# Tuning a minibinder against a DinB superfamily protein

The target is a DinB superfamily protein from Bacteroidota, possibly one domain of a longer chain.

Target sequence: MESFLKTWETSRKLYLKFLDAYTLDQLNTIPEGLSNNMIWQAGHVIVSQQKLMYTLSNLPINIPQEMVVKYQNGSRPDGNATQEEVDEIKALLLSTVEQFKHDWQSGKFTTFNEYQSQTGFHLATFQDAVTFNAFHEGIHYGMLMYLKKLV

The site spans helical residues including His44, Phe135, His136, His140 and Tyr146, strand residues including Tyr115 and Phe121, and loops at Glu32 to Asn36, Asn73 and Gln118 to Thr119. The 74-residue binder meets it mainly with its second helix and the following loop.

Starting binder: GPSPLERGMQRLRRILRRAAAKIRRALERLGGSAKGRRVIRRIIAKAVEKVVDLPEPDGDGNDEEDDDDEKLIQ

All structures and outcomes here are computed predictions, not measurements. Every mutation is in the binder, and each candidate is built from and compared with the best design so far.

## Proline 55 to asparagine

Q: Pro55 ends the second helix, against the target's Phe121, Phe132 and Phe135. Can a polar residue replace it?

A: The modelled interface improves, and the mutation is kept. Of those rings, Asn55 touches only Phe135, but new hydrogen bonds link binder Asp58 to target Asn73 and the binder's Ala45 backbone to target Tyr146. Removing proline's constraint may let the backbone settle better.

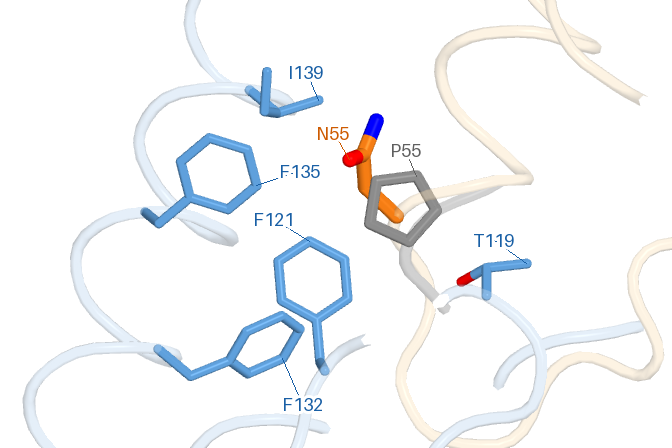
Proline 55 to asparagine near target Phe121, Phe132 and Phe135, with the old side chain gray, the new one orange and target residues blue. Dashes in these pictures mark polar contacts in a single prediction; only those that persist from model to model count as bonds in the text.

## Aspartate 60 to histidine

Q: Asp60, in the loop, grazes the target's Gln118. What does histidine do here?

A: The prediction is essentially unchanged, so Asp60 stays. His60 only brushes target Asn73 and Gln118, probably too lightly to matter.

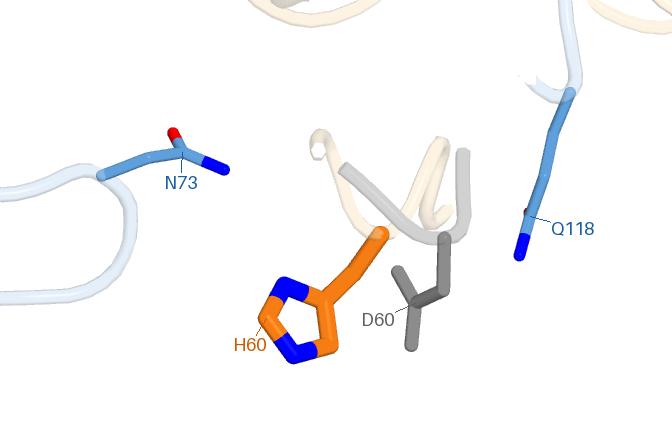
Aspartate 60 to histidine beside target Asn73 and Gln118.

## Arginine 42 to aspartate, glutamate 56 to threonine

Q: Arg42 forms a salt bridge with the target's Glu32, while Glu56 hydrogen-bonds to its His44, His136 and His140. How does replacing both go?

A: Predicted affinity is far lower, with no reliable placement of the binder. Aspartate could repel target Glu32, and threonine is probably too short to bridge the histidines. Either could be responsible.

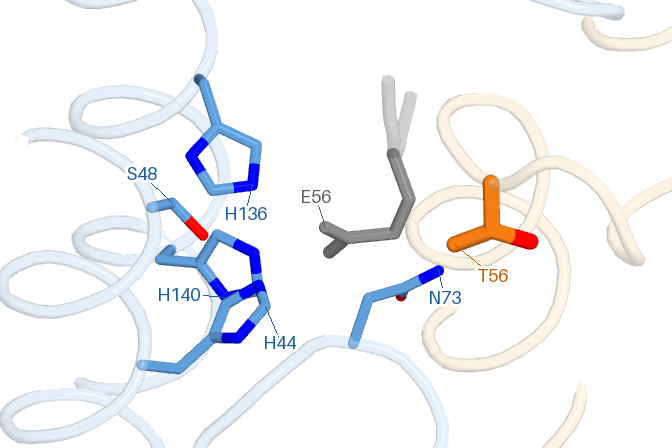
Glutamate 56 to threonine among target His44, His136 and His140.

## Proline 4 to threonine, glycine 61 to asparagine

Q: Pro4 rests on the target's Gln116, and Gly61 has no stable contact. What follows from mutating them?

A: A predicted loss. Thr4 still meets target Gln116 and Asn61 skims Gln118. Binder Ala45 loses target Tyr146, but other contacts form, leaving the cause unclear.

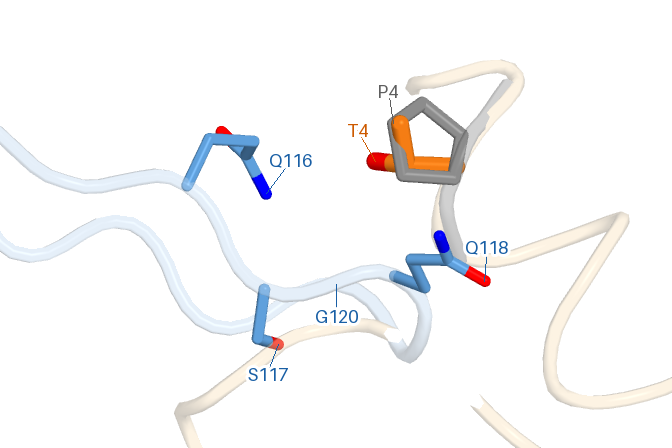
Proline 4 to threonine near target Gln116 and Gln118.

## Arginine 41 and alanine 45 to phenylalanine

Q: Arg41 lightly touches the target's Tyr146, and Ala45 nestles against its Leu34 and Tyr146. What happens with rings at both positions?

A: The modelled interface deteriorates sharply, and the binder's position becomes uncertain. A ring may not fit alanine's space, though Phe41 could share the blame.

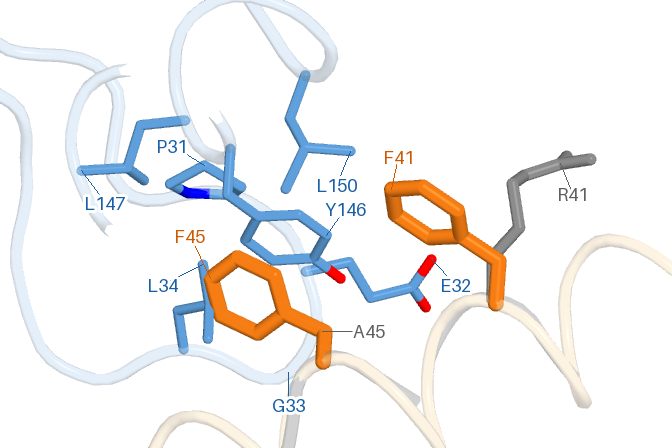
Arginine 41 and alanine 45 to phenylalanine, overlaid on the earlier pose near target Leu34 and Tyr146.

## Arginine 11 to asparagine, arginine 41 to lysine

Q: Arg11 and Arg41 just reach the target's Thr119 and Tyr146, respectively. How do shorter side chains fare?

A: This candidate is a poorer predicted binder. Asn11 has no consistent contact, while Lys41 still grazes target Tyr146. Binder Asp58 also loses a salt bridge to target Lys51, but that happened with His60 at no cost, so the contacts explain little.

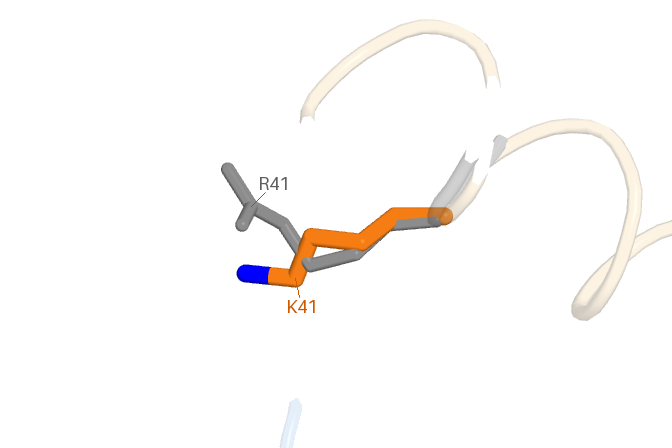
Arginine 41 to lysine, with no target residue close enough to draw.

## Alanine 45 to proline, glutamate 56 to alanine

Q: Ala45 lies against the target's Leu34 and Tyr146, and Glu56 engages its histidines. What do proline and alanine bring?

A: A large predicted loss, with no dependable binding pose. Proline may distort the helix, and alanine's side chain cannot hydrogen-bond.

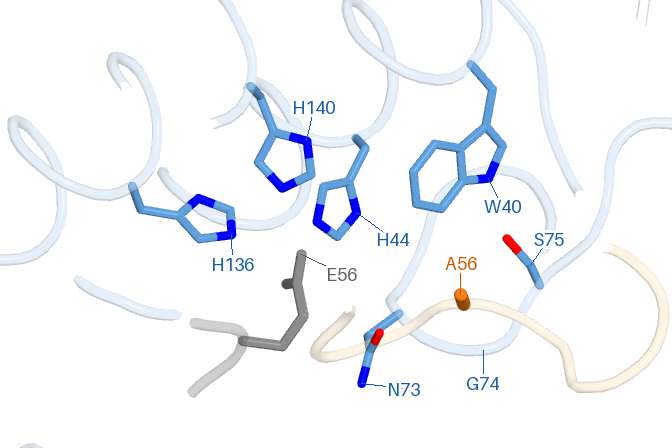
Glutamate 56 to alanine, overlaid on the earlier pose near target His44, His136 and His140.

## Glutamate 49 to valine, glutamate 56 to lysine

Q: Glu49 touches the target's Leu34 and hydrogen-bonds to its Ser35, while Glu56 meets the histidines. Can these acids be exchanged?

A: Predicted affinity falls steeply, and no convincing complex emerges. Valine has no polar group for target Ser35, and lysine replaces a hydrogen-bond acceptor with a positively charged donor. Both plausibly hurt.

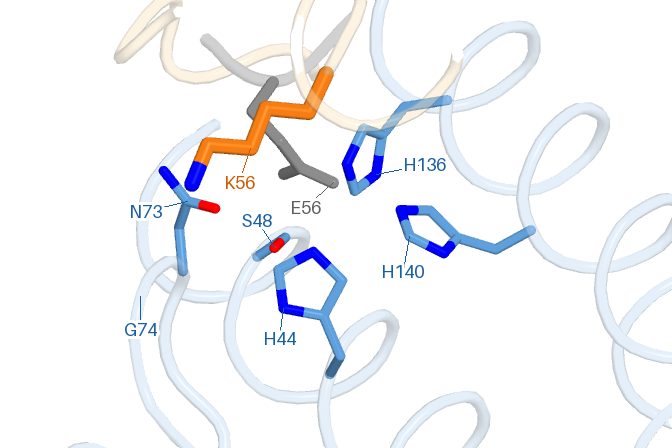
Glutamate 56 to lysine, overlaid on the earlier pose near target His44, His136 and His140.

## Glutamate 28 to arginine

Q: Glu28, in the first helix, makes no lasting target contact. Does reversing its charge matter?

A: Predicted affinity holds about level, and the mutation is set aside. Arg28 also stays clear of the target, which probably explains why.

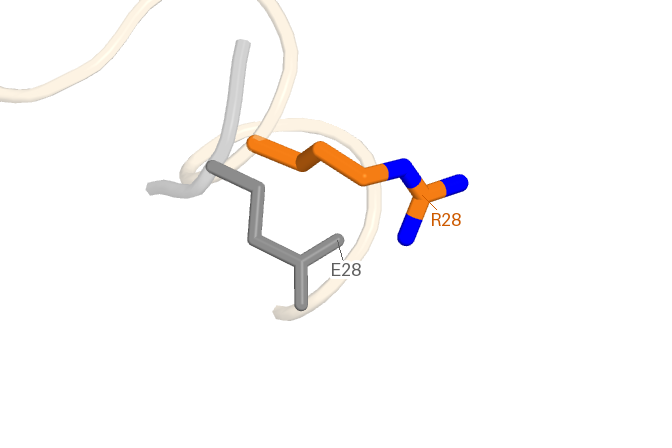
Glutamate 28 to arginine, with no target residue within drawing range.

## Alanine 26 to valine

Q: Ala26 is another first-helix residue without a regular target partner. What does extra bulk do?

A: The modelled interface is much the same, so Ala26 remains. Valine finds no partner either.

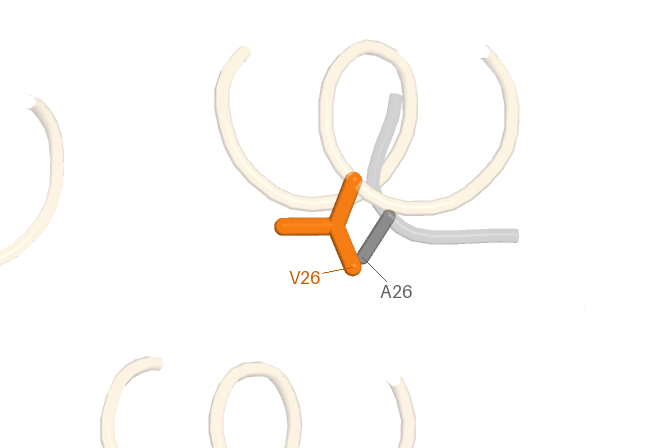
Alanine 26 to valine, with no target residue near enough to show.

## Glycine 8 to lysine, glutamate 56 to valine

Q: Gly8 brushes the target's Thr119, and Glu56 bonds to its histidines. How does this pair fare?

A: The candidate is a much poorer predicted binder and cannot be placed with confidence. Valine cannot supply glutamate's hydrogen bonds, and lysine might crowd the target.

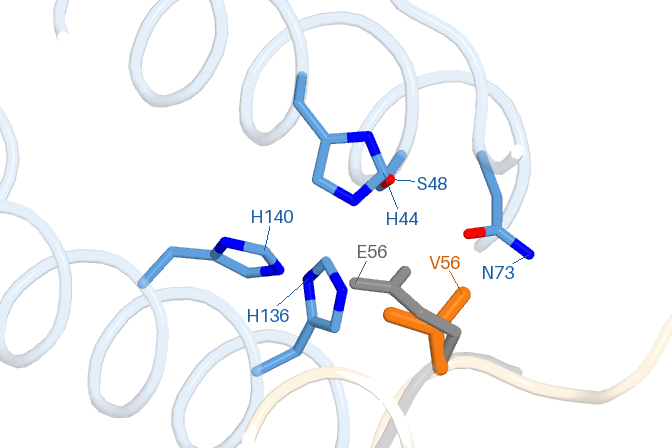
Glutamate 56 to valine, overlaid on the earlier pose near target His44, His136 and His140.

## Aspartate 53 to asparagine, asparagine 55 to phenylalanine

Q: Asp53 has no steady target contact, and Asn55 leans on the target's Phe135. What is the combined effect?

A: A predicted gain, and both mutations are carried forward. Phe55 lies against target Phe121 and Phe135, while Asn53 remains without a partner. Aromatic packing is a plausible reason, though removing the charge at 53 may contribute.

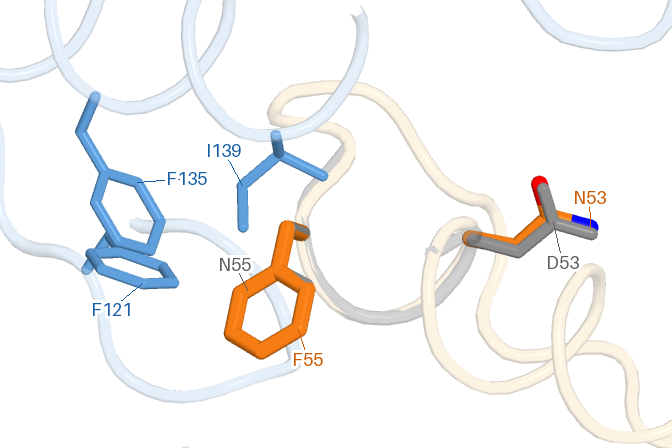
Asparagine 55 to phenylalanine and aspartate 53 to asparagine, with target Phe121, Phe135 and Ile139.

## Alanine 45 to leucine, glutamate 56 to arginine

Q: Ala45 now touches the target's Gly33 and Leu34, and Glu56 still holds its histidines. Do larger residues suit?

A: Predicted affinity is much lower, with no trustworthy pose. Leucine may crowd the target's loop, and arginine cannot accept hydrogen bonds as glutamate does. Each substitution at 56 has ended this way, though always alongside another mutation.

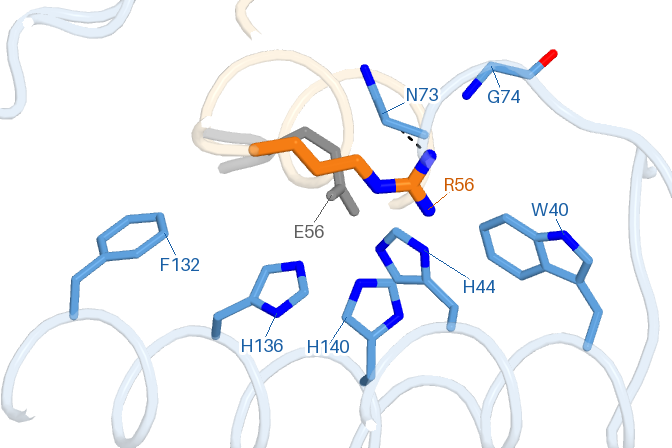
Glutamate 56 to arginine among target His44, His136 and His140.

## Glutamate 49 to aspartate, proline 57 to asparagine

Q: Glu49 bonds to both the side chain and backbone of the target's Ser35. Pro57 touches the target's Leu52 and Phe132 and bonds through its backbone to Tyr115. What happens when both change?

A: The modelled interface deteriorates greatly. Asp49 still bonds to target Ser35 but misses its backbone, and Asn57 trades proline's partners for target Asn73. Shorter reach and lost hydrophobic packing may both count.

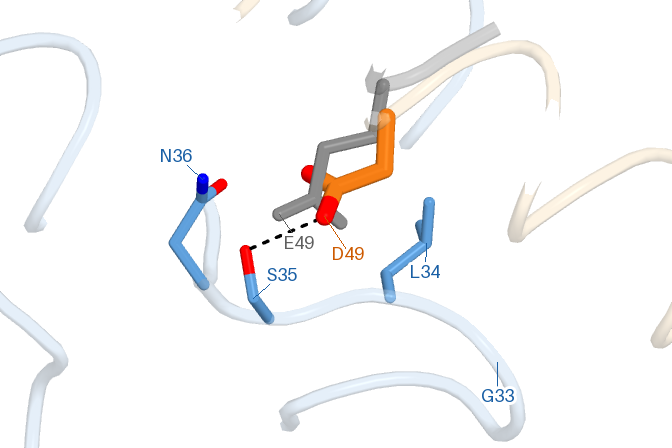
Glutamate 49 to aspartate beside target Leu34 and Ser35.

## Phenylalanine 55 to isoleucine

Q: Phe55 sits against the target's Phe121 and Phe135. How does a branched hydrophobic residue compare?

A: Predicted affinity is lower, although Ile55 keeps those neighbors and adds target His136 and Ile139. As with proline, touching more residues need not mean a better fit. A flat ring may suit this patch better.

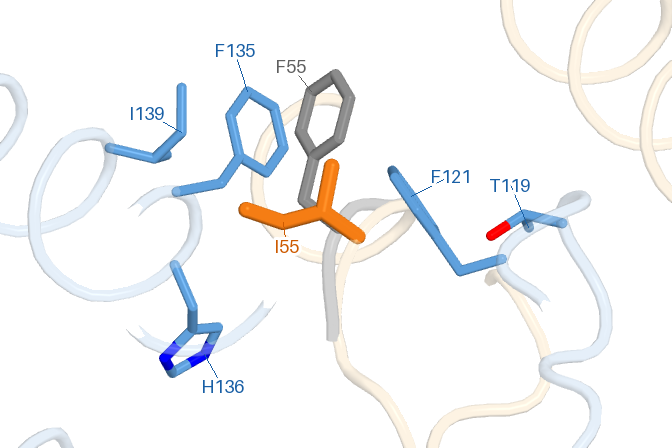
Phenylalanine 55 to isoleucine among target Phe121, Phe135, His136 and Ile139.

## Lysine 46 to arginine, glutamate 49 to phenylalanine

Q: Lys46 rests on the target's Gly33, and Glu49 on its Leu34 and Ser35. What do these replacements do?

A: The result is a predicted loss. Arg46 hydrogen-bonds to the backbone of target Gly33, and Phe49 reaches target Leu34, Asn36, Met143 and Leu147. This apparently fails to offset losing the bonds to target Ser35 and the salt bridge from binder Arg38 to target Glu32.

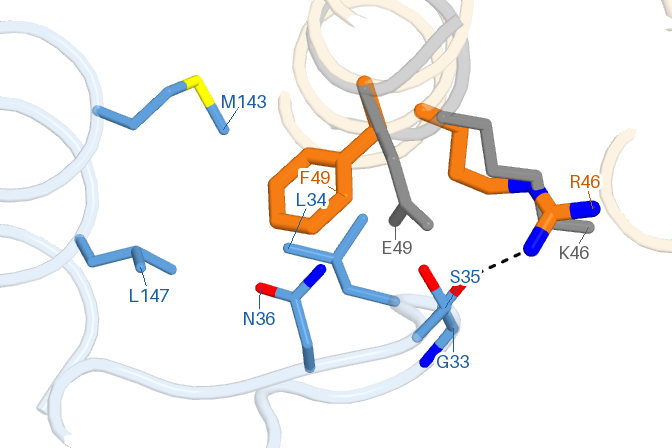
Glutamate 49 to phenylalanine and lysine 46 to arginine near target Gly33, Leu34, Ser35 and Met143.

## Glutamate 28 to arginine, glycine 59 to tyrosine

Q: Glu28 sits away from the interface, and Gly59 skims the target's Asn73 and Gln118. How does this combination fare?

A: It is a better predicted binder, and both mutations are kept. Tyr59 packs against target Thr119 and bonds through its backbone to target Gln118, while binder Asp58 regains a hydrogen bond to target Asn73. Arg28 makes no steady contact and was neutral alone, so tyrosine probably drives the gain, perhaps by steadying the loop.

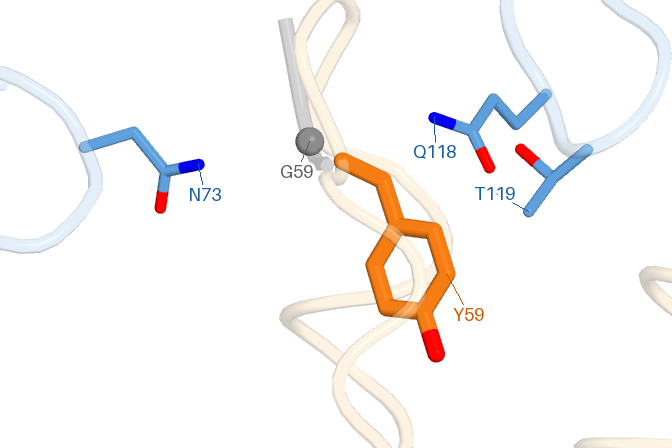
Glycine 59 to tyrosine beside target Asn73, Gln118 and Thr119.

## What this target wants

The best design overall carries Arg28, Asn53, Phe55 and Tyr59. It is a far better predicted binder than the start, with a confidently modelled interface.

Final binder: GPSPLERGMQRLRRILRRAAAKIRRALRRLGGSAKGRRVIRRIIAKAVEKVVNLFEPDYDGNDEEDDDDEKLIQ

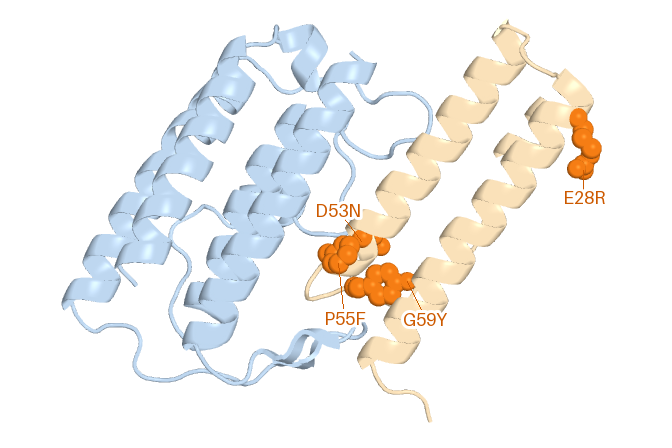
The final complex, target pale blue and binder pale orange, with side chains that differ from the start as orange spheres.

The predictions favor glutamate at binder position 56, facing the target's His44, His136 and His140, and at 49, reaching its Ser35. They favor small alanine at 45 and proline at 57, with Arg38 and Arg42 near target Glu32. These preferences are inferred from paired mutations and retained contacts.

They also favor aromatic residues on either side of Glu56: phenylalanine at 55 against target Phe121 and Phe135, and tyrosine at 59 against target Thr119. Positions 26, 28 and 60 tolerate the substitutions tried. The predictions argue against replacing either interface glutamate, putting bulk or proline at 45, or using isoleucine in place of the ring at 55.